User: The target is a SAM-dependent methyltransferase from Streptomyces.

Target sequence: MNRAAYWDLYKPSSPHGAPPDPLPVGWTPYAGHGPGVELLAEPRTALELGSGEGREAAWLARSGVRVTGVDVSPVQVARARRWWAGVGGLDFVCEDVETYAARTERVGDVVYSIWGAAWFCDPASLFPLVRRRLAPGGRFVFSHGETAPELYGPEVLRPRADVPGVPRWSYPPQEWEALLKAAGFSAAQVEVVPGPEGGRGTVVGVGWTGP

Starting nanobody sequence: EVQLVESGGGLVQPGGSLRLSCAASGRTVMFPFWAWYRQAPGKGRELVAGIDINGDTNYADSVKGRFTISRDNAKNTLYLQMNSLRPEDTAVYYCVASYKNREKLLKNPDSPYTYWGQGTLVTVSS

A model of the two together, with the target as the first chain:
């Protein structure tokens, strides 16, 4: 399955080519809704898994955090590098997230994923790799959409018949917590943040590495 | 925004017991670290007890064996069971919650992403 081809087709936030504003770290698709950057708790370093256009990574880097964004899409990474070239302490890597996490020797304060790699990779494979990229006292924070129970487990997203599908994993909060603990996180909490006015909920998860 | 509301303070005789509670509300998900601090009249704030997400606790020497901190993550609530109370336990007790870990909070409890309640008075006398 070619994940890069799927994400290369993802519509840009700024179709006329000018960079959009950096986007404050948030976990839901609703502006100002739910928790924000406080879940990262003032890290010195951060790794974003599935950084896309890099808007959150750029915002975080401008606040003084050393940020690396990893994304499998050459189109998205090229766009992010161009848009944020003037932002210090920020770099982007075009690579499969599991491959990067397995090969890098970097260890940092936080790893995060905003509607990104955390549900587009097999958590049984990804989560142990993420655990190894975190220093003591570190954390992994992720979010993605809530799904109906009949969609739990792996599925293949295929928006059009002529585009390669991409795998996606969905579970209820307690199963996400179990996957984090099985990967060696010392504590885990996963919750659904309800959407405003009955809108779609967001799964928000945190795994801690302990002291 | 995060709000912490303490309850359970009051007047108690020496040797008595009280249970403090603290409920968090607002845009909260989960806190890696909670603590109780207290401030006696004319003194600075001092740590009473802390508890992390794993349930690991730490206590001031003056309260060990008498006080028990606990948390209920489902209710987003912190508790302090205070037994064998003494007049020197008289203080305003503050609930503290933080997205930071134990080490960072204990080094600077007034740092960003650390939240304080308004406090609840405990008086141990007569």
């Amino acid at each position: 399955m070619n994940r890069a081809a799927y994400w290369d087709l993802y519509k840009p936030s700024s179709p006329h080519g000018a960079p959009p504003d950096p986007l404050p770290v948030g976990w839901t698709p609703y502006a100002g809704h739910g928790p924000g950057v406080e879940l990262l708790a003032e890290p010195r370093t951060a790794l974003e898994l599935g950084s896309g256009e890099g808007r959150e990574a750029a915002w975080l880097a401008r606040s003084g955090v050393r940020v690396t964004g990893v994304d499998v899409s050459p189109v998205q990474v090229a766009r992010a590098r161009r848009w944020w070239a003037g932002v210090g302490g920020l770099d982007f890597v075009c690579e499969d997230v599991e491959t990067y996490a397995a090969r890098t020797e970097r260890v940092g304060d936080v790893v995060y994923s905003i509607w990104g790699a955390a549900w587009f990779c097999d958590p049984a494979s990804l989560f142990p790799l993420v655990r190894r990229r975190l220093a003591p006292g570190g954390r992994f924070v992720f979010s993605h959409g809530e799904t109906a129970p009949e969609l739990y487990g792996p599925e293949v997203l295929r928006p059009r018949a002529d585009v390669p599908g991409v795998p996606r994993w969905s579970y209820p909060p307690q199963e996400w917590e179990a996957l984090l603990k099985a990967a060696g996180f010392s504590a885990a909490q996963v919750e659904v943040v309800p959407g405003p006015e009955g809108g779609r909920g967001t799964v928000v998860g945190v795994g801690w590495t302990g002291p | 925004e995060v709000q912490l509301v303490e309850s359970g303070g009051g007047l108690v005789q020496p040797g008595g017991s009280l249970r403090l509670s603290c409920a968090a509300s607002g845009r909260t998900v989960m806190f890696p670290f909670w603590a109780w601090y207290r401030q006696a009249p004319g003194k600075g704030r001092e740590l009473v007890a802390g508890i992390d997400i794993n349930g690991d606790t730490n206590y001031a020497d003056s309260v060990k064996g008498r006080f028990t901190i606990s948390r209920d993550n489902a209710k987003n609530t912190l508790y302090l069971q205070m037994n064998s109370l003494r007049p020197e336990d008289t203080a305003v007790y503050y609930c503290v919650a933080s997205y930071k870990n134990r080490e960072k909070l204990l080094k600077n409890p007034d740092s960003p992403y650390t939240y304080w309640g308004q406090g609840t008075l405990v008086t141990v006398s007569s």

Model: Every structure and binding outcome here is a prediction from modeled complexes of the two proteins, rather than a measurement.

User: Numbering each chain sequentially, what does K104→Q do in the binder's CDR3?

Model: Predicted binding is stronger, and this mutant becomes the reference. The lysine only grazes target A41 and E42, while glutamine also brushes target R139. Removing a positive charge near that arginine may help.

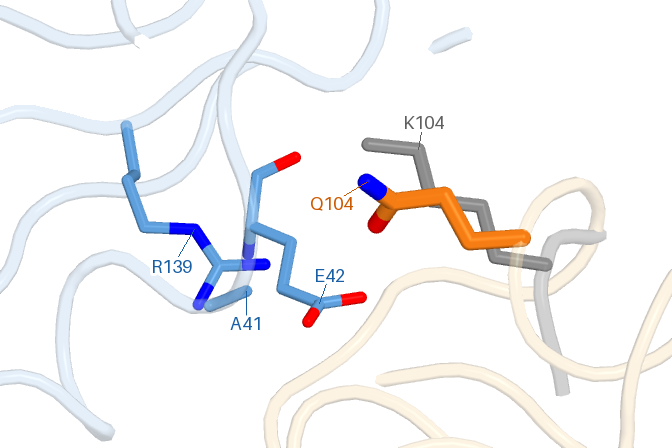
K104→Q beside target A41, E42 and R139, with the old side chain gray, the new one orange and target residues blue. Only one of the repeated predictions is pictured each time, with dashes for its possible hydrogen bonds; the description keeps to bonds found in a majority of the models.

User: What about N54→Y + Y113→R?

Model: This mutant is predicted to bind worse than the reference. In CDR2, Y54 trades a hydrogen bond to target S186 for broad contact with S186, A187 and W208 through P211, plus a bond to the T209 backbone. In CDR3, Y113 lies against target V37, E38, A41 and E42, but arginine keeps only E38, and binder P112 leaves E42. Those losses may outweigh the gains.

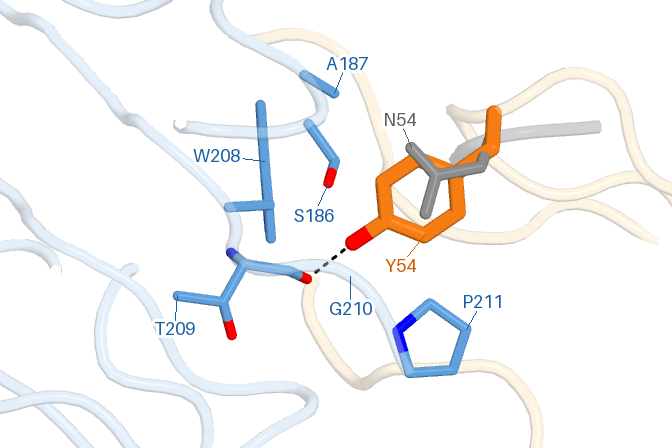
N54→Y with target S186, A187 and W208 through P211.

User: And M30→L + Y113→E?

Model: It is expected to be a much weaker binder. In the reference, CDR1's M30 rests on target Q189 and W208, but the mutant cannot be placed reliably. Glutamate at 113 could be repelled by target E38 and E42, though either edit may be responsible.

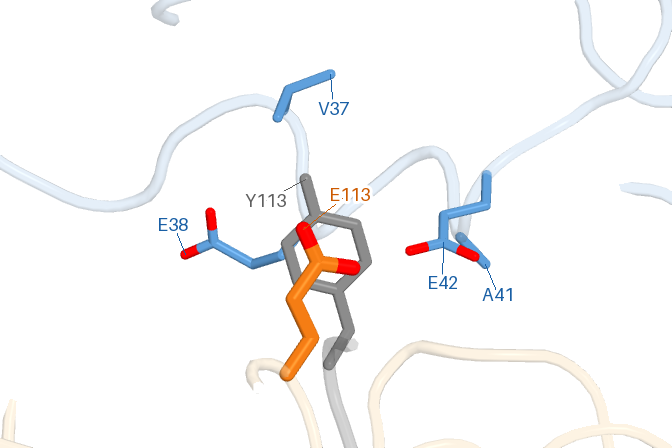
Y113→E with target V37, E38, A41 and E42.

User: How does V29→N + M30→F fare?

Model: The predicted effect is positive, and both edits join the reference. Binder position 29 gives up its contact with target L39. F30 leaves target W208, keeps Q189 and reaches L39, E191, V204 and V206. Its ring plausibly suits this largely hydrophobic patch between helix and strands, although the two edits' effects cannot be separated.

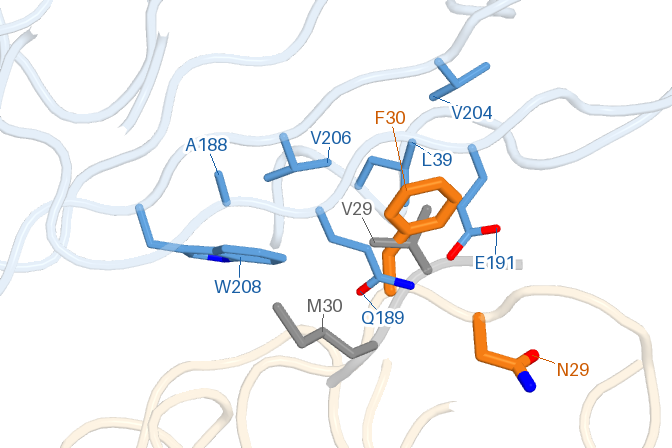
V29→N + M30→F among target L39, Q189, E191, V204, V206 and W208.

User: What happens with T28→V + F30→N?

Model: Predicted binding is far weaker, and no dependable arrangement of the complex emerges. Binder T28 sits against target E191, where valine would offer no hydroxyl. Replacing F30 with a small polar side chain probably also uncovers target L39, V204 and V206.

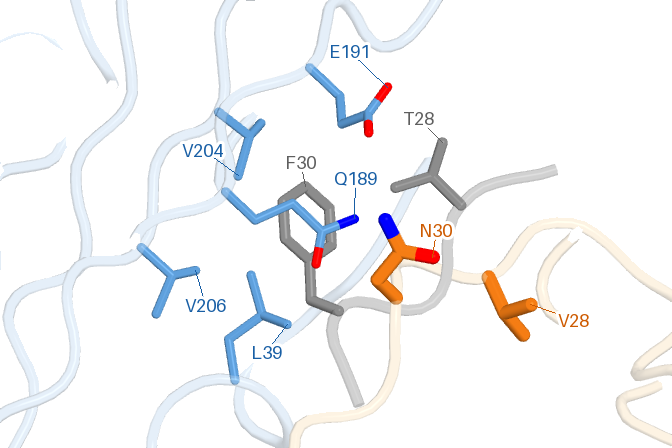
T28→V + F30→N overlaid on the reference pose, with target L39, Q189, E191, V204 and V206.

User: And Y99→N + Y113→I, both in CDR3?

Model: The pair is predicted to bind much worse. N99 retains contact with target E38 and the backbone hydrogen bond to R139, but loses L39. I113 touches the same residues as the tyrosine. Nearby, binder S111 gains a hydrogen bond to target E42, while binder K100 and P112 lose their packing against that loop. The smaller side chains may leave CDR3 less snugly seated.

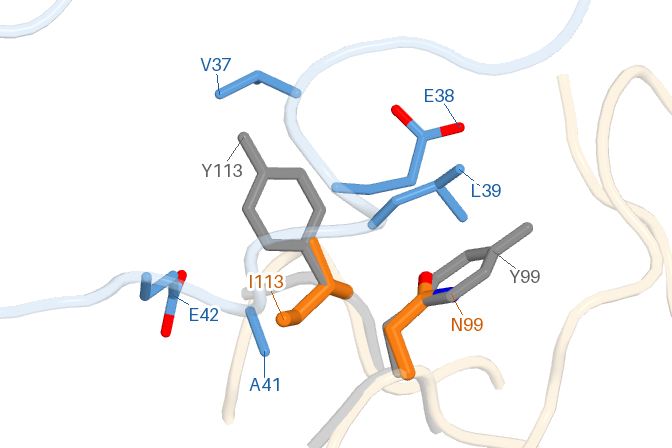
Y99→N + Y113→I with target V37, E38, L39, A41 and E42.

User: What does N29→S + K100→L do?

Model: This is expected to be a stronger binder, and it becomes the reference. S29 hydrogen-bonds to target E191, where asparagine has no consistent partner. L100 stays against target A41 and E42 without lysine's salt bridge. Binder N108 and S111 now hydrogen-bond to E42 as P112 loses touch with it, and the binder's F30 backbone bonds to target Q189. Together, these bonds may more than replace the salt bridge.

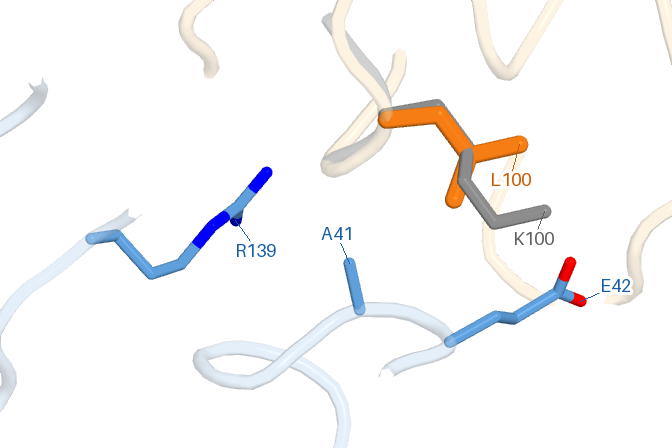
K100→L beside target A41, E42 and R139.

User: How about N108→R + Y113→F?

Model: The predicted effect is strongly negative, and the binder sits differently on the target. R108 exchanges the hydrogen bond to target E42 for salt bridges with E177 and E191. F113 moves from target E38, A41 and E42 to P35, L39, E191 and V204, partly the patch that binder F30 covers in the reference. New salt bridges apparently do not make up for the rearrangement.

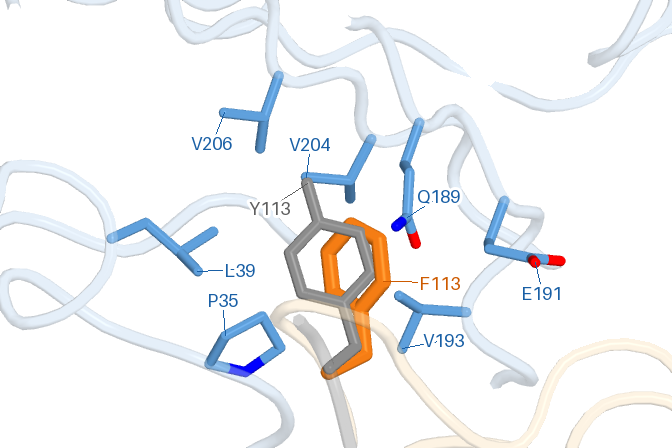
Y113→F near target P35, L39, E191 and V204, with the reference binder overlaid on the mutant's pose.

User: What comes of I53→L + Q104→Y?

Model: Predicted binding is much weaker, with no trustworthy placement of the binder. In the reference, CDR2's I53 leans on target Q189 and W208, and binder Q104 skims target A41, E42 and R139. Leucine's different branching or tyrosine's bulk could spoil the fit, but the contacts cannot say which.

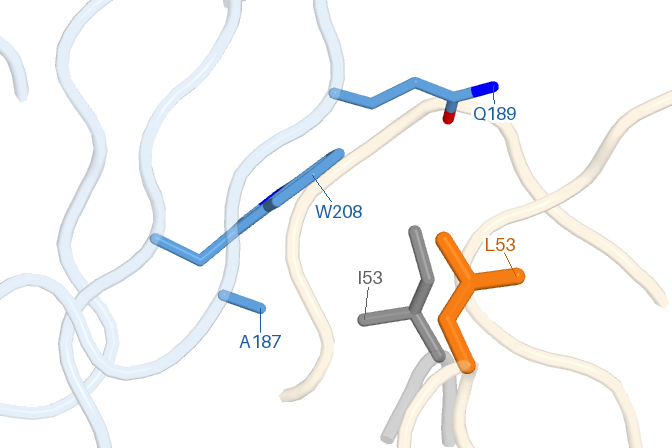
I53→L overlaid on the reference pose, with target A187, Q189 and W208.

User: And L100→F?

Model: It is predicted to bind far worse, and its position on the target is uncertain. Both lysine and leucine fit against target A41 and E42, so a rigid ring may be too wide for this spot.

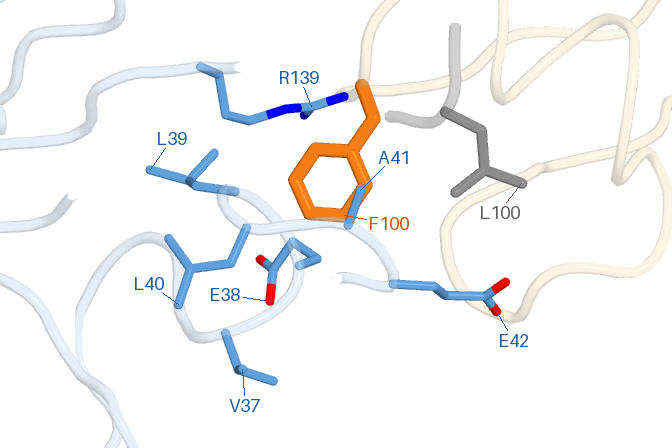
L100→F overlaid on the reference pose, with target V37 through E42 and R139.

User: What about I53→F + L100→F?

Model: This too is expected to be a much weaker binder than the reference, again without a reliable pose. L100→F alone produces such a result, so little can be inferred about a ring at binder position 53, next to target Q189 and W208.

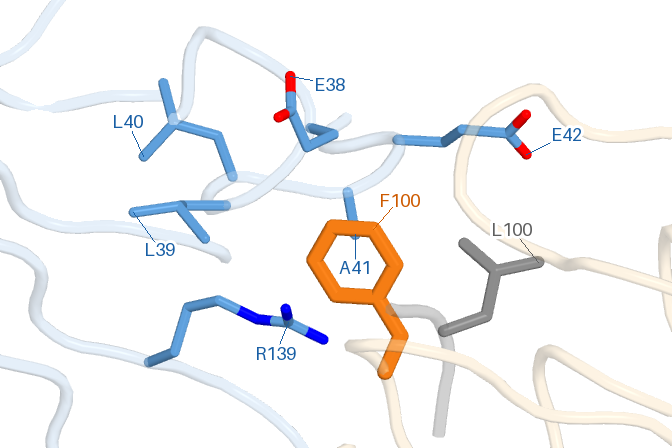
L100→F from the double mutant, overlaid on the reference pose with target E38 through E42 and R139.

User: How does P32→L + N108→Y compare?

Model: Predicted binding is about the same, so the reference stays. In CDR1, leucine meets target W208 just as proline does. Y108 rests against target E42 instead of hydrogen-bonding to it, and binder N101 loses its bond to the target G137 backbone. The added packing may offset the lost bonds.

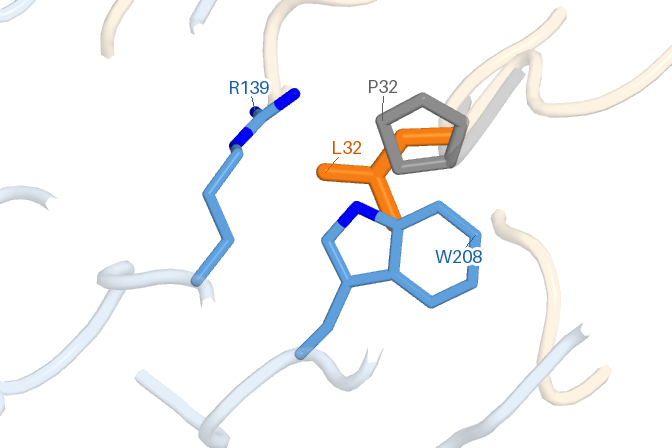
P32→L with target R139 and W208.

User: And F30→Y + P32→Y?

Model: The predicted effect is negative, and the binder shifts. Y30 leaves the hydrophobic patch for a backbone-to-backbone hydrogen bond with target G32, while binder Y32 meets target P194 instead of W208. Binder R27 and N101 lose their contacts with target G34 and G137, respectively. The added hydroxyl at 30 or the bulk at 32 may not fit the original site.

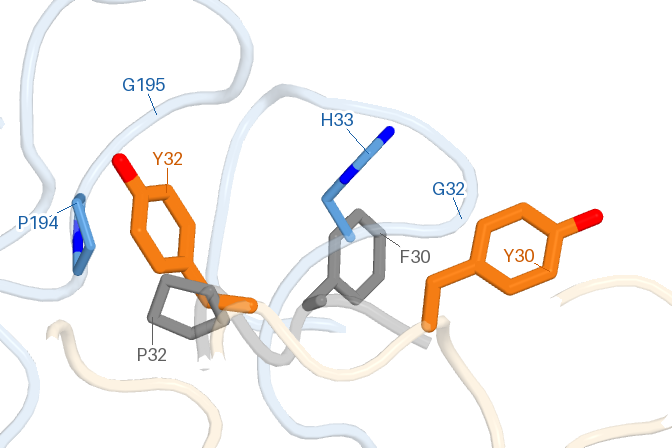
F30→Y + P32→Y near target G32, H33, P194 and G195, with the reference binder overlaid on the mutant's pose.

User: What does Y99→N do alone?

Model: The mutant is predicted to bind worse. Asparagine again keeps target E38 and the backbone bond to R139 but loses L39, suggesting that the ring's reach matters. Binder R27 also loses target P35, and F30 its backbone bond to target Q189. New contacts from binder S29 and I53, to target Q189 and A187 respectively, seem not to compensate.

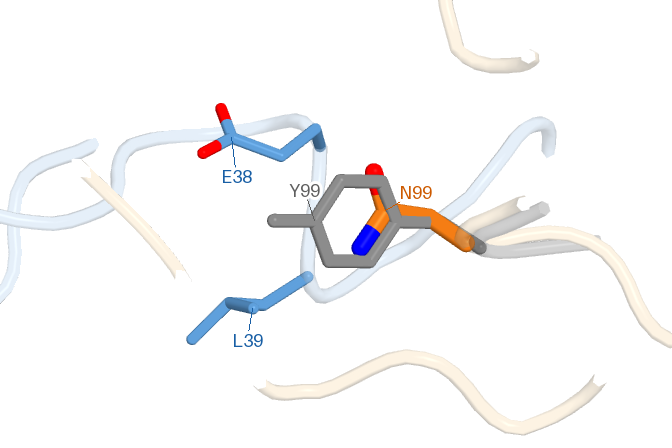
Y99→N beside target E38 and L39.

User: How about P32→L + Y113→L?

Model: Predicted binding is weaker. L32 still touches target W208, and L113 target E38, A41 and E42, so their own contacts do not explain it. Two hydrogen bonds disappear elsewhere and may contribute: binder N101 to target G137, and binder N108 to target E42.

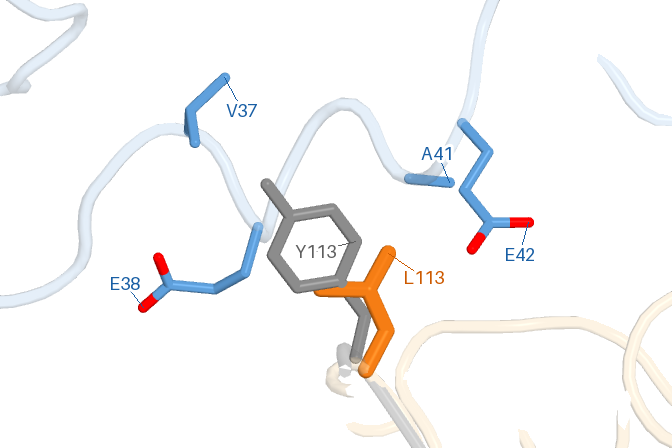
Y113→L with target V37, E38, A41 and E42.

User: What happens with R27→L in CDR1?

Model: It is expected to be a weaker binder. Arginine lies along target loop residues G34 and P35, whereas leucine reaches only G34, and binder F30 loses its backbone bond to target Q189. The longer side chain may help hold CDR1 in place.

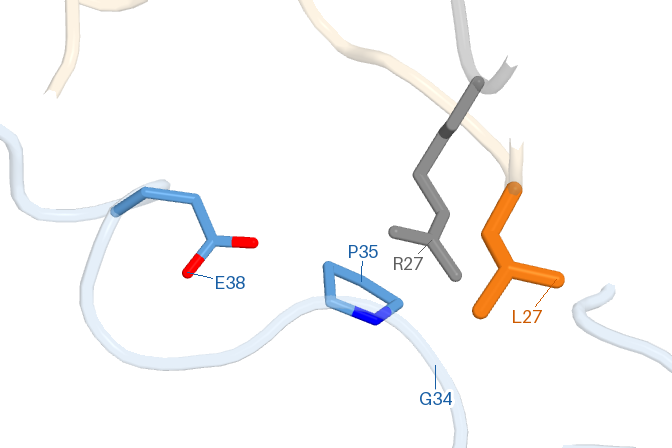
R27→L with target G34, P35 and E38.

User: And F31→L + Y113→S?

Model: The predicted effect is roughly neutral, and neither edit is kept. Binder position 31 makes no lasting target contact with either side chain. S113 replaces tyrosine's packing with a hydrogen bond to target E42. Binder N108 loses its own bond to E42, while binder Q104 gains one to the target A41 backbone. Polar contacts may stand in for the ring here.

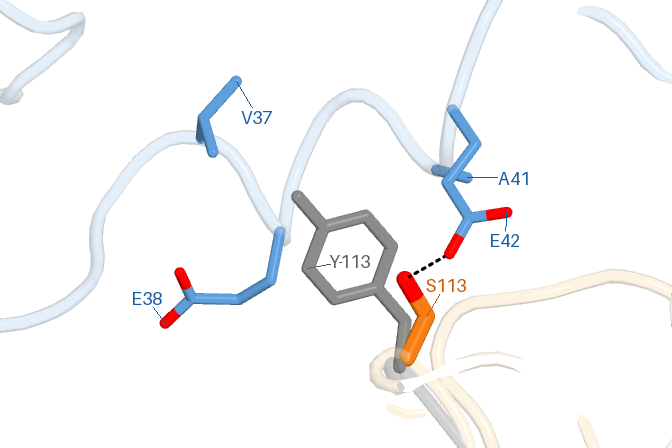
Y113→S with target V37, E38, A41 and E42.

User: Which design ranks highest overall?

Model: The current reference does. It differs from the start by V29→S + M30→F + K100→L + K104→Q and is predicted to bind far better, with a confidently modeled interface.

Its sequence: EVQLVESGGGLVQPGGSLRLSCAASGRTSFFPFWAWYRQAPGKGRELVAGIDINGDTNYADSVKGRFTISRDNAKNTLYLQMNSLRPEDTAVYYCVASYLNREQLLKNPDSPYTYWGQGTLVTVSS

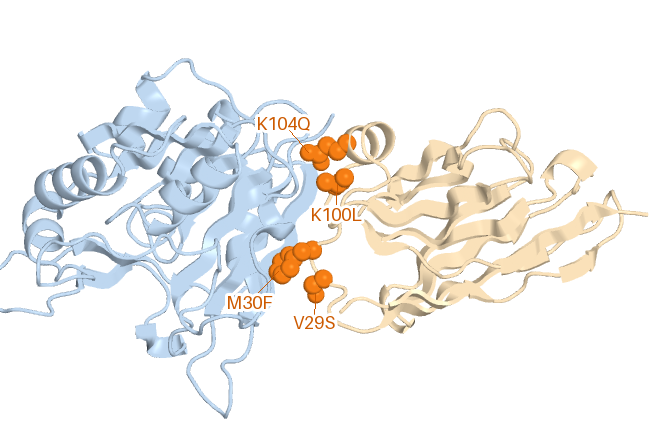
The whole final complex, with the target pale blue, the binder pale orange and side chains that differ from the start as orange spheres.

User: What does this target want from a binder?

Model: The predictions favor hydrophobic cover over the target's strands and the adjoining helix. Binder F30 spans target L39, V204 and V206, binder P32 and I53 meet target W208, and binder Y99 reaches target E38 and L39. Single edits support tyrosine over asparagine at 99, a long arginine over leucine at 27, and neutral glutamine over lysine at 104.

Around target A41 and E42, they favor a moderately sized leucine at binder position 100, with hydrogen bonds from N108 and S111 and no need for a salt bridge. Binder S29 likewise offers a hydroxyl to target E191. Tyrosine is the safest choice at 113, although it is never edited alone and a mutant with serine there holds level.

The clearest thing to avoid is phenylalanine at 100. The predictions also disfavor mutants with leucine, asparagine or tyrosine at 30, or a charge at 113, though each of those comes paired with another edit.